Single-residue changes in a nanobody directed at a DUF86 domain-containing protein

Target, DUF86 domain-containing protein: MWELDYVHPQQGTTSIDNNGYLSAQQEHLDQCELDLAELQRRLSQAPWSRFEQRAAERTLQLLIKSCIGIAKQWSKQVTGKASNEALTAFNRLTDRQLIQVQIPWRKVVGLRNALVHDYLEVDTDIIRDVIASNYHQPLLEFARQGLIALGSVRSEASQ

Starting nanobody, numbered sequentially along the chain: QVQLVETGGGLVQAGGSLRLSCAASGNISSFNGMGWYRQAPGKQRELVAAILSSGFTFYADSVQGRFTISRDNAKNAVYLQMNSLTPEDTAVYFCNAVLLRRGPGGGIQNYWGQGTQVTVSS

Predicted structure:
């Protein structure tokens, strides 16, 4: 659960430099990275316990959710158009050549949807092998790029 | 010790096709993941396509719809069919395999081939 800082009205202020959303998302990504690294380390020692398997599934789900949320915010910022669909947001960023990381977003969104919608027949070997193969790392890179981009934009007049 | 040998690289004109092969000395059905990375001069190595032991596949967005990864357990090989090639696909292509080994001296083990050059002329 995230605590968001209030964003004050911009009376007499030229920019919004203090955004609790960005700070909370950065901390969340750092925790995801640490947790996935520990899960990866444990995997090299022994098969995951059931607890570790659920932690891996949940952490990956949350990382993908963050990527989607960041993509929607970022694409809205650069296009002026909101998107209800994750793939539309990623496509808009890709069309503007803003994403440098090569990520199969359709597969990633599909995996998140499977993890959210319970789940019982998500192939546990897929989650293990994604983390063992380090395929989660580009997701962290994308999310951090997106947060940097969101933090760099100056406040503009209301649309 | 696993050895990976890439073949099938070369020079091709834009719009053309190549098929890369990666032959492994070990049983490829035991690997947790296999795939293809590429590295252009002065750039970092990037994932192009991967196939997990389950058969689940990934592709970089830049190659989606043009490249197809597959494996043939009987021939102990992984393939990358590359269609509609452009000069931006020019790179050294590396086969990679990932194996979990547990116990003392174990870990997540990455094996790499020596690479095969793909050059796409305009």
């Amino acid at each position: 659960m995230w605590e968001l800082d209030y964003v004050h009205p911009q009376q007499g202020t030229t920019s919004i430099d203090n955004n609790g959303y960005l700070s909370a998302q950065q901390e969340h990504l750092d925790q995801c990275e640490l947790d996935l690294a520990e899960l990866q380390r444990r995997l090299s020692q022994a098969p995951w316990s059931r607890f570790e398997q659920r932690a891996a599934e949940r952490t990956l789900q949350l990382l993908i959710k963050s990527c989607i949320g960041i993509a929607k915010q970022w694409s809205k910022q650069v296009t002026g158009k909101a998107s209800n669909e994750a793939l539309t947001a990623f496509n808009r960023l890709t069309d503007r050549q803003l994403i440098q990381v090569q990520i199969p977003w359709r597969k990633v969104v599909g995996l998140r949807n499977a993890l959210v919608h319970d789940y019982l027949e998500v192939d546990t070997d897929i989650i293990r092998d994604v983390i063992a193969s380090n395929y989660h790392q580009p997701l962290l890179e994308f999310a951090r790029q997106g947060l940097i981009a969101l933090g760099s934009v100056r406040s503009e007049a209301s649309q | 010790q696993v050895q990976l040998v890439e073949t099938g690289g070369g020079l091709v004109q834009a719009g053309g096709s190549l098929r890369l092969s990666c032959a492994a000395s070990g049983n490829i059905s035991s690997f947790n993941g296999m795939g293809w990375y590429r590295q252009a001069p002065g750039k970092q190595r990037e994932l192009v396509a991967a196939i997990l032991s389950s058969g689940f596949t990934f592709y970089a967005d830049s190659v989606q719809g043009r490249f197809t990864i597959s494996r043939d357990n009987a021939k102990n090989a992984v393939y990358l069919q590359m269609n509609s090639l452009t000069p931006e696909d020019t790179a050294v292509y590396f086969c990679n395999a990932v194996l979990l080994r547990r116990g003392p001296g174990g870990g997540i083990q990455n094996y790499w081939g020596q690479g095969t050059q793909v050059t796409v002329s305009s």

All structures and binding outcomes here are computed predictions, and none has been measured experimentally.

1. R101Y is likely to be detrimental to binding relative to the starting nanobody, which serves as the first template. R101, in CDR3, only grazes target S44. The variant cannot be placed on the target with confidence, a result that so marginal a contact does not explain. The template keeps R101.

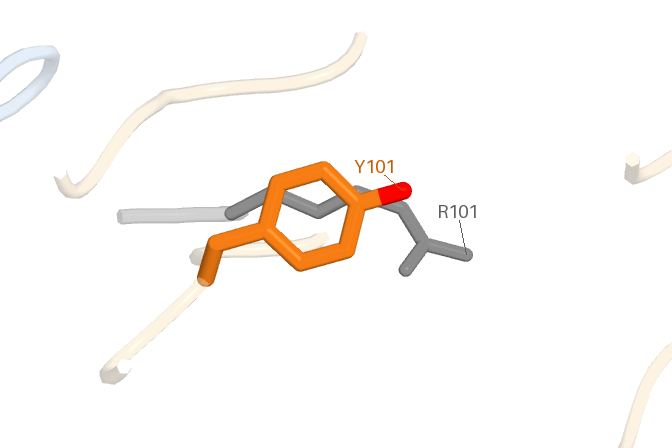
R101Y, with the old side chain in gray and the new one in orange; target residues, blue in close-ups, are too distant to be drawn here. Here and below, any dashes link polar atoms that lie close in one sampled model; the description keeps to bonds found in a majority of the models.

2. Following R102S, the binder is predicted to bind more weakly. R102, also in CDR3, lies against target Q45, A46 and P47, where a helix gives way to a loop. The variant has no reliable pose, but serine is plausibly too short to cover this surface. The change is dropped.

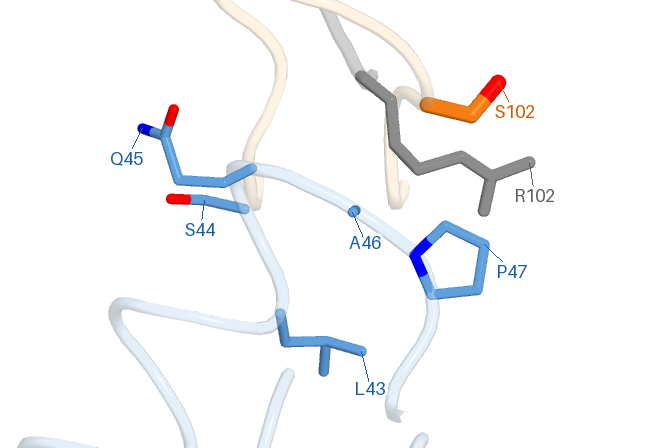
R102S, laid onto the template's pose, with target L43, S44, Q45, A46 and P47.

3. Y59E is expected to strengthen the interaction with the target. Tyrosine and glutamate at this CDR2 position both make only glancing contact with target P104, so the modelled contacts do not account for the gain. The variant becomes the template.

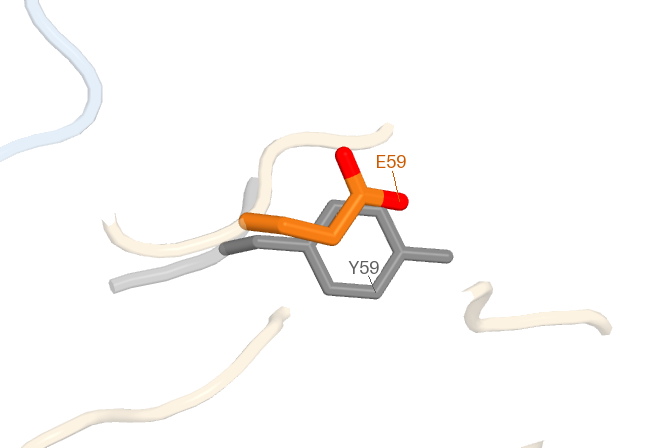
Y59E, with no target residue near enough to be drawn.

4. Predicted binding after N32Q is worse than that of the template. N32, in CDR1, hydrogen bonds to D129 on a target helix. Glutamine rests against target D129 and A132 without forming that bond, which suggests that the extra methylene carries the amide out of position. N32 is retained.

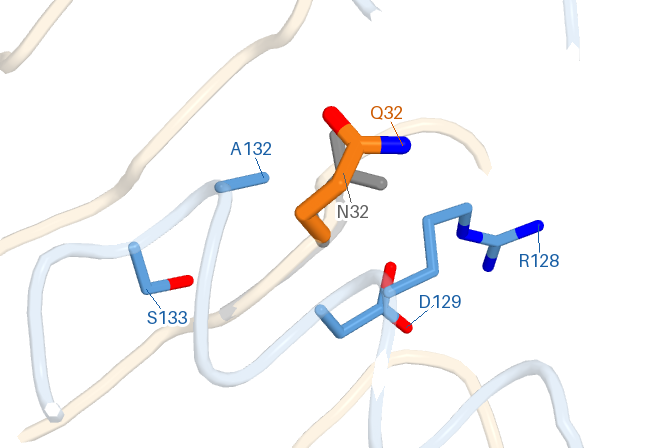
N32Q with target R128, D129, A132 and S133.

5. For L52F, the computed effect is a decrease in binding. L52, in CDR2, sits against target I126, D129 and Y135. Phenylalanine keeps these partners and adds target V130, which binder F58 now reaches as well. The ring may be too bulky for the site, at a cost that the added contacts do not repay. L52 stays.

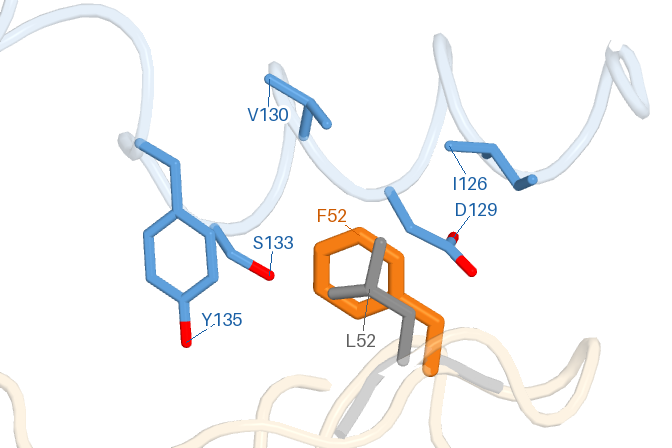
L52F with target I126, D129, V130, S133 and Y135.

6. R101T is likely to be about neutral for binding relative to the template. Threonine, like arginine, merely brushes target S44, so neither the length nor the charge of arginine appears to matter much here. The template is unchanged.

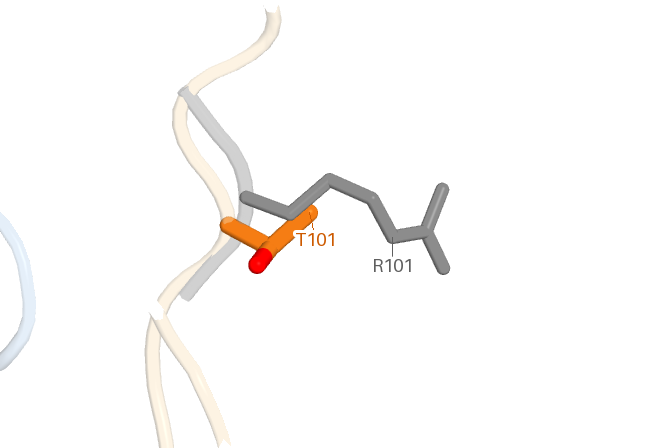
R101T, with no target residue near enough to be drawn.

7. Following V98D, the binder is predicted to bind far more weakly. V98, in CDR3, packs against target S133, and no dependable pose emerges with aspartate. A likely reason is the cost of stripping water from a carboxylate in a space that suits a small nonpolar group. V98 is kept.

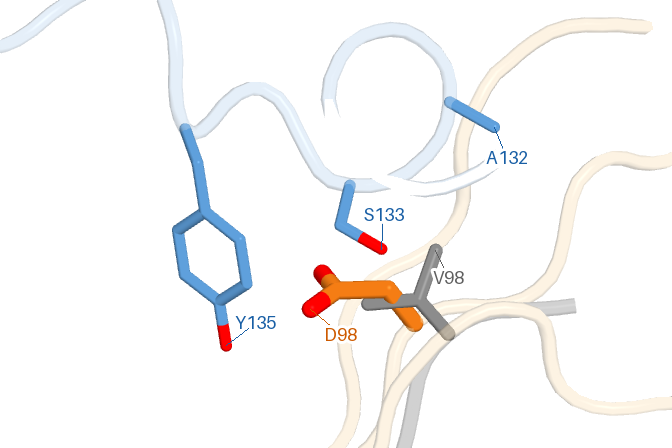
V98D with target A132, S133 and Y135.

8. G33R is expected to weaken the interaction greatly. G33, in CDR1, is just within reach of target S133. The variant has no confident placement, probably because a long, charged side chain cannot fit where the backbone runs so near the target. The change is discarded.

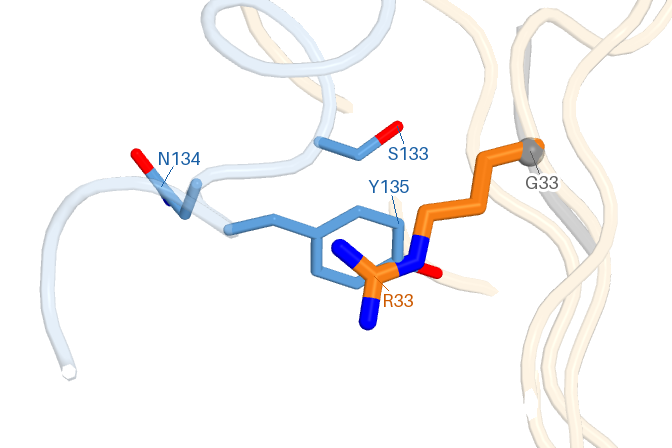
G33R, laid onto the template's pose, with target S133, N134 and Y135.

9. Predicted binding after R101Y, now made in the presence of E59, is better than that of the template. Tyrosine skims target S44 as arginine does, while binder L100 loses its packing against S44, and neither observation explains the gain. The same change is unfavorable in step 1, where the template differs only at position 59, so its effect may depend on the background or reflect uncertainty in the prediction. Y101 is carried forward.

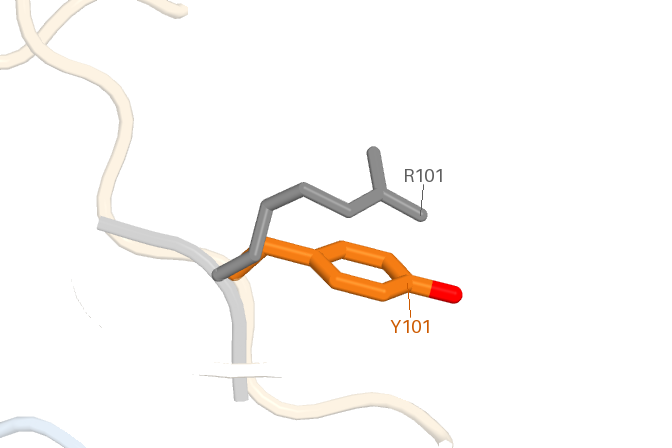
R101Y, with no target residue near enough to be drawn.

10. For L100M, the computed effect is an increase in binding. Leucine at this CDR3 position contacts target L43, whereas methionine spans L43, S44 and A132. Its longer, flexible side chain seems better able to bridge these two helical segments.

Elsewhere, binder N32 gains packing against target A132, binder E59 forms a salt bridge with target K107, and binder D61 hydrogen bonds to the backbone of target R106. Binder L47 and F58 both lose their packing against target Y135. The gain may therefore come partly from a wider adjustment of the interface. M100 enters the template.

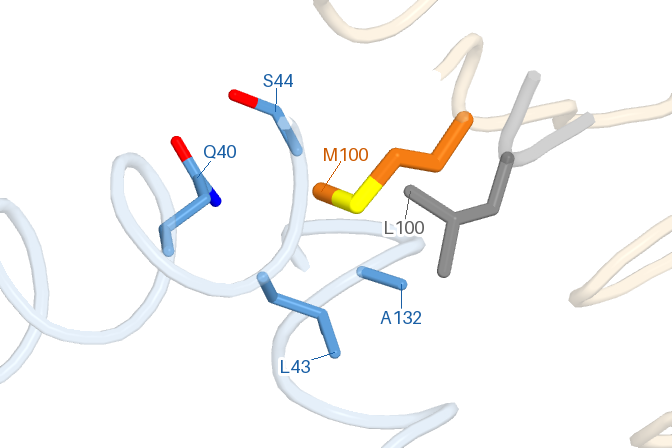
L100M with target Q40, L43, S44 and A132.

11. R102D is likely to be highly detrimental to binding relative to the template. R102 now hydrogen bonds to the backbone of target L43 and lies along S44, A46 and P47. The variant cannot be positioned reliably. Aspartate lacks the reach and the hydrogen-bond donors of arginine, and its negative charge may also be unwelcome near the carbonyls at the end of the helix. R102 is retained.

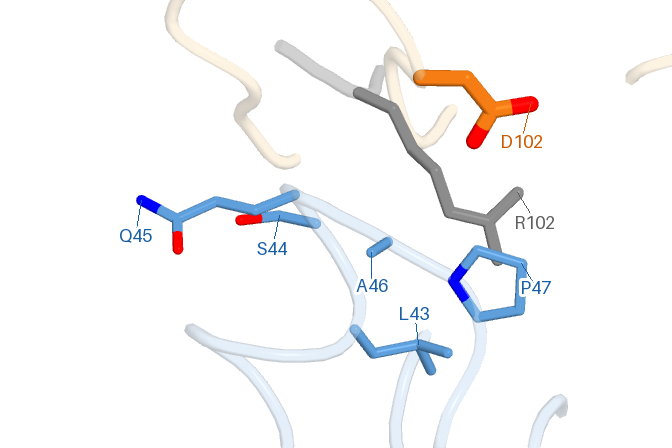
R102D with target L43, S44, Q45, A46 and P47.

12. Following L52W, the binder is predicted to bind far more weakly. Leucine still meets target I126, D129 and Y135, whereas tryptophan yields no trustworthy pose. Together with step 5, this suggests a penalty that grows with the size of the side chain. The change is not adopted.

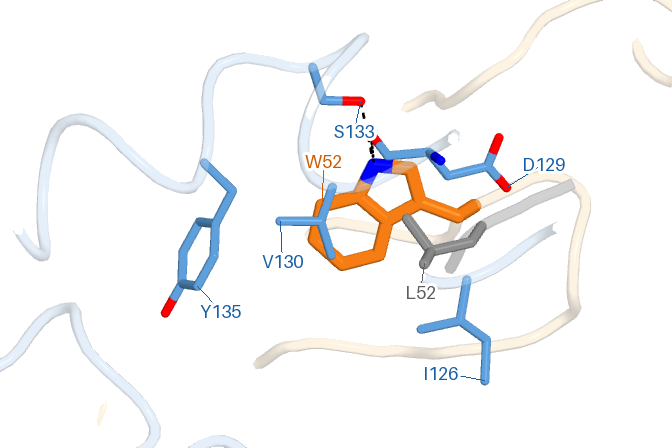
L52W with target I126, D129, V130, S133 and Y135.

13. G33S is expected to strengthen the interaction. Glycine scarcely contacts target S133 and Y135, but serine hydrogen bonds to both and also packs against Y135. The space that seems to exclude arginine in step 8 apparently admits a small hydroxyl-bearing side chain, a good match for these polar neighbors. S33 joins the template.

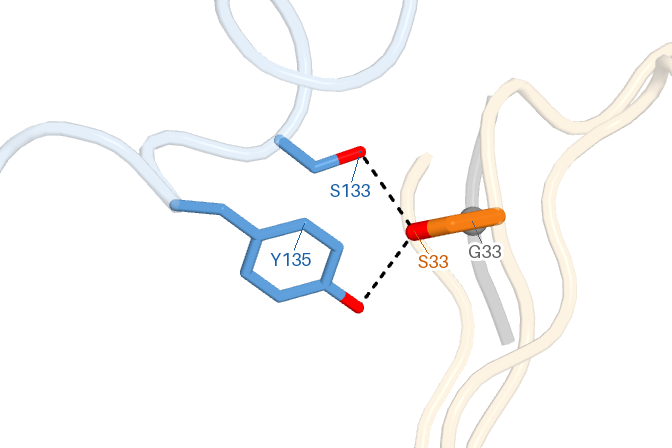
G33S with target S133 and Y135.

14. Predicted binding after L52V is better than that of the template. Valine keeps the contacts with target I126 and D129 and gives up the one with Y135. The result fits the size trend of steps 5 and 12. A shorter side chain may ease crowding near target Y135, which binder S33 now engages, although valine is not tested without S33. V52 is carried forward.

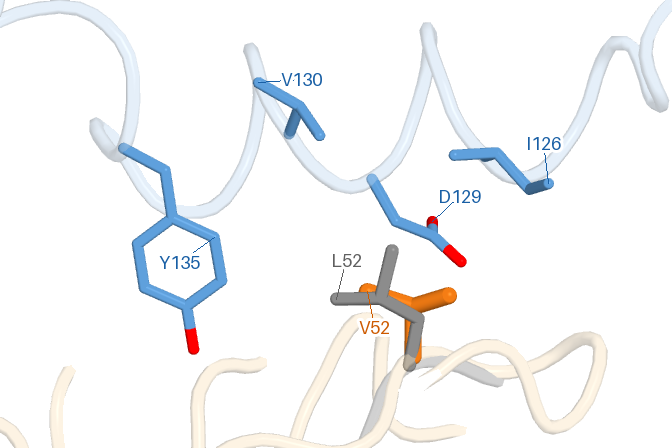
L52V with target I126, D129, V130 and Y135.

15. For R102P, the computed effect is a decrease in binding. The hydrogen bond from arginine to the backbone of target L43 and its packing along S44, A46 and P47 give way to a faint contact with P47. Like serine and aspartate, proline is probably too short for this site.

Elsewhere, binder L47 shifts from target P104 to Y135, binder F56 gains packing against target K107, and binder S62 hydrogen bonds to target Q102. Binder N32 loses its packing against target A132, and binder D61 its bond to the backbone of target R106. The template keeps R102.

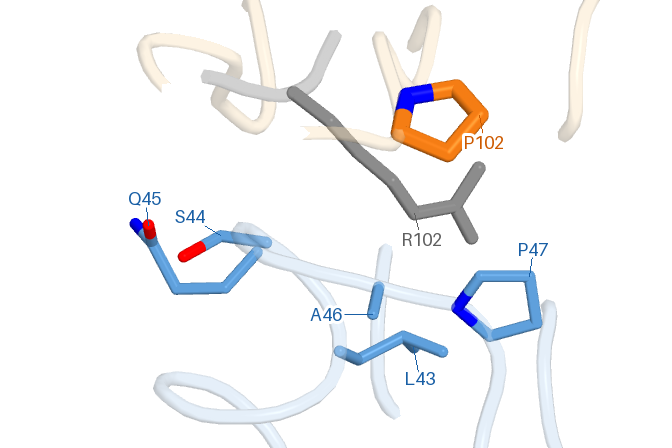
R102P with target L43, S44, Q45, A46 and P47.

The best design is the template produced in step 14, which carries G33S, L52V, Y59E, L100M and R101Y. Its interface is modelled with confidence, and it is predicted to bind far better than the starting nanobody.

Final sequence: QVQLVETGGGLVQAGGSLRLSCAASGNISSFNSMGWYRQAPGKQRELVAAIVSSGFTFEADSVQGRFTISRDNAKNAVYLQMNSLTPEDTAVYFCNAVLMYRGPGGGIQNYWGQGTQVTVSS

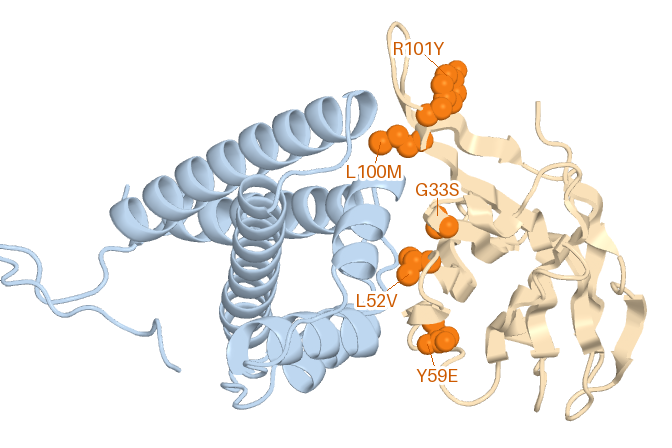
The final complex, with the target in pale blue, the binder in pale orange and the side chains that differ from the start as orange spheres.

Against the target surface running from I126 to Y135, the predictions favor compact side chains and well-placed hydrogen bonds. These are asparagine at binder position 32 for target D129, serine at 33 for target S133 and Y135, and small nonpolar valines at 52 and 98. They disfavor a longer amide at 32, arginine at 33, aromatic rings at 52 and aspartate at 98.

Along target L43 to P47, the predictions instead favor reach. Methionine at binder position 100 bridges to target A132, and arginine at 102 bonds to the backbone of target L43 while covering the adjoining loop. Every shorter residue tried at 102 fares worse. Tyrosine is preferred at binder position 101 once E59 is present, though it makes little contact.

Near target P104 to K107, the predictions favor glutamate at binder position 59, which pairs with target K107 in the final model. Binder T57, F58 and D61 also hold this patch, but their individual contributions are untested. Across the interface, a side chain that fits its site is favored over one that simply touches more of the target.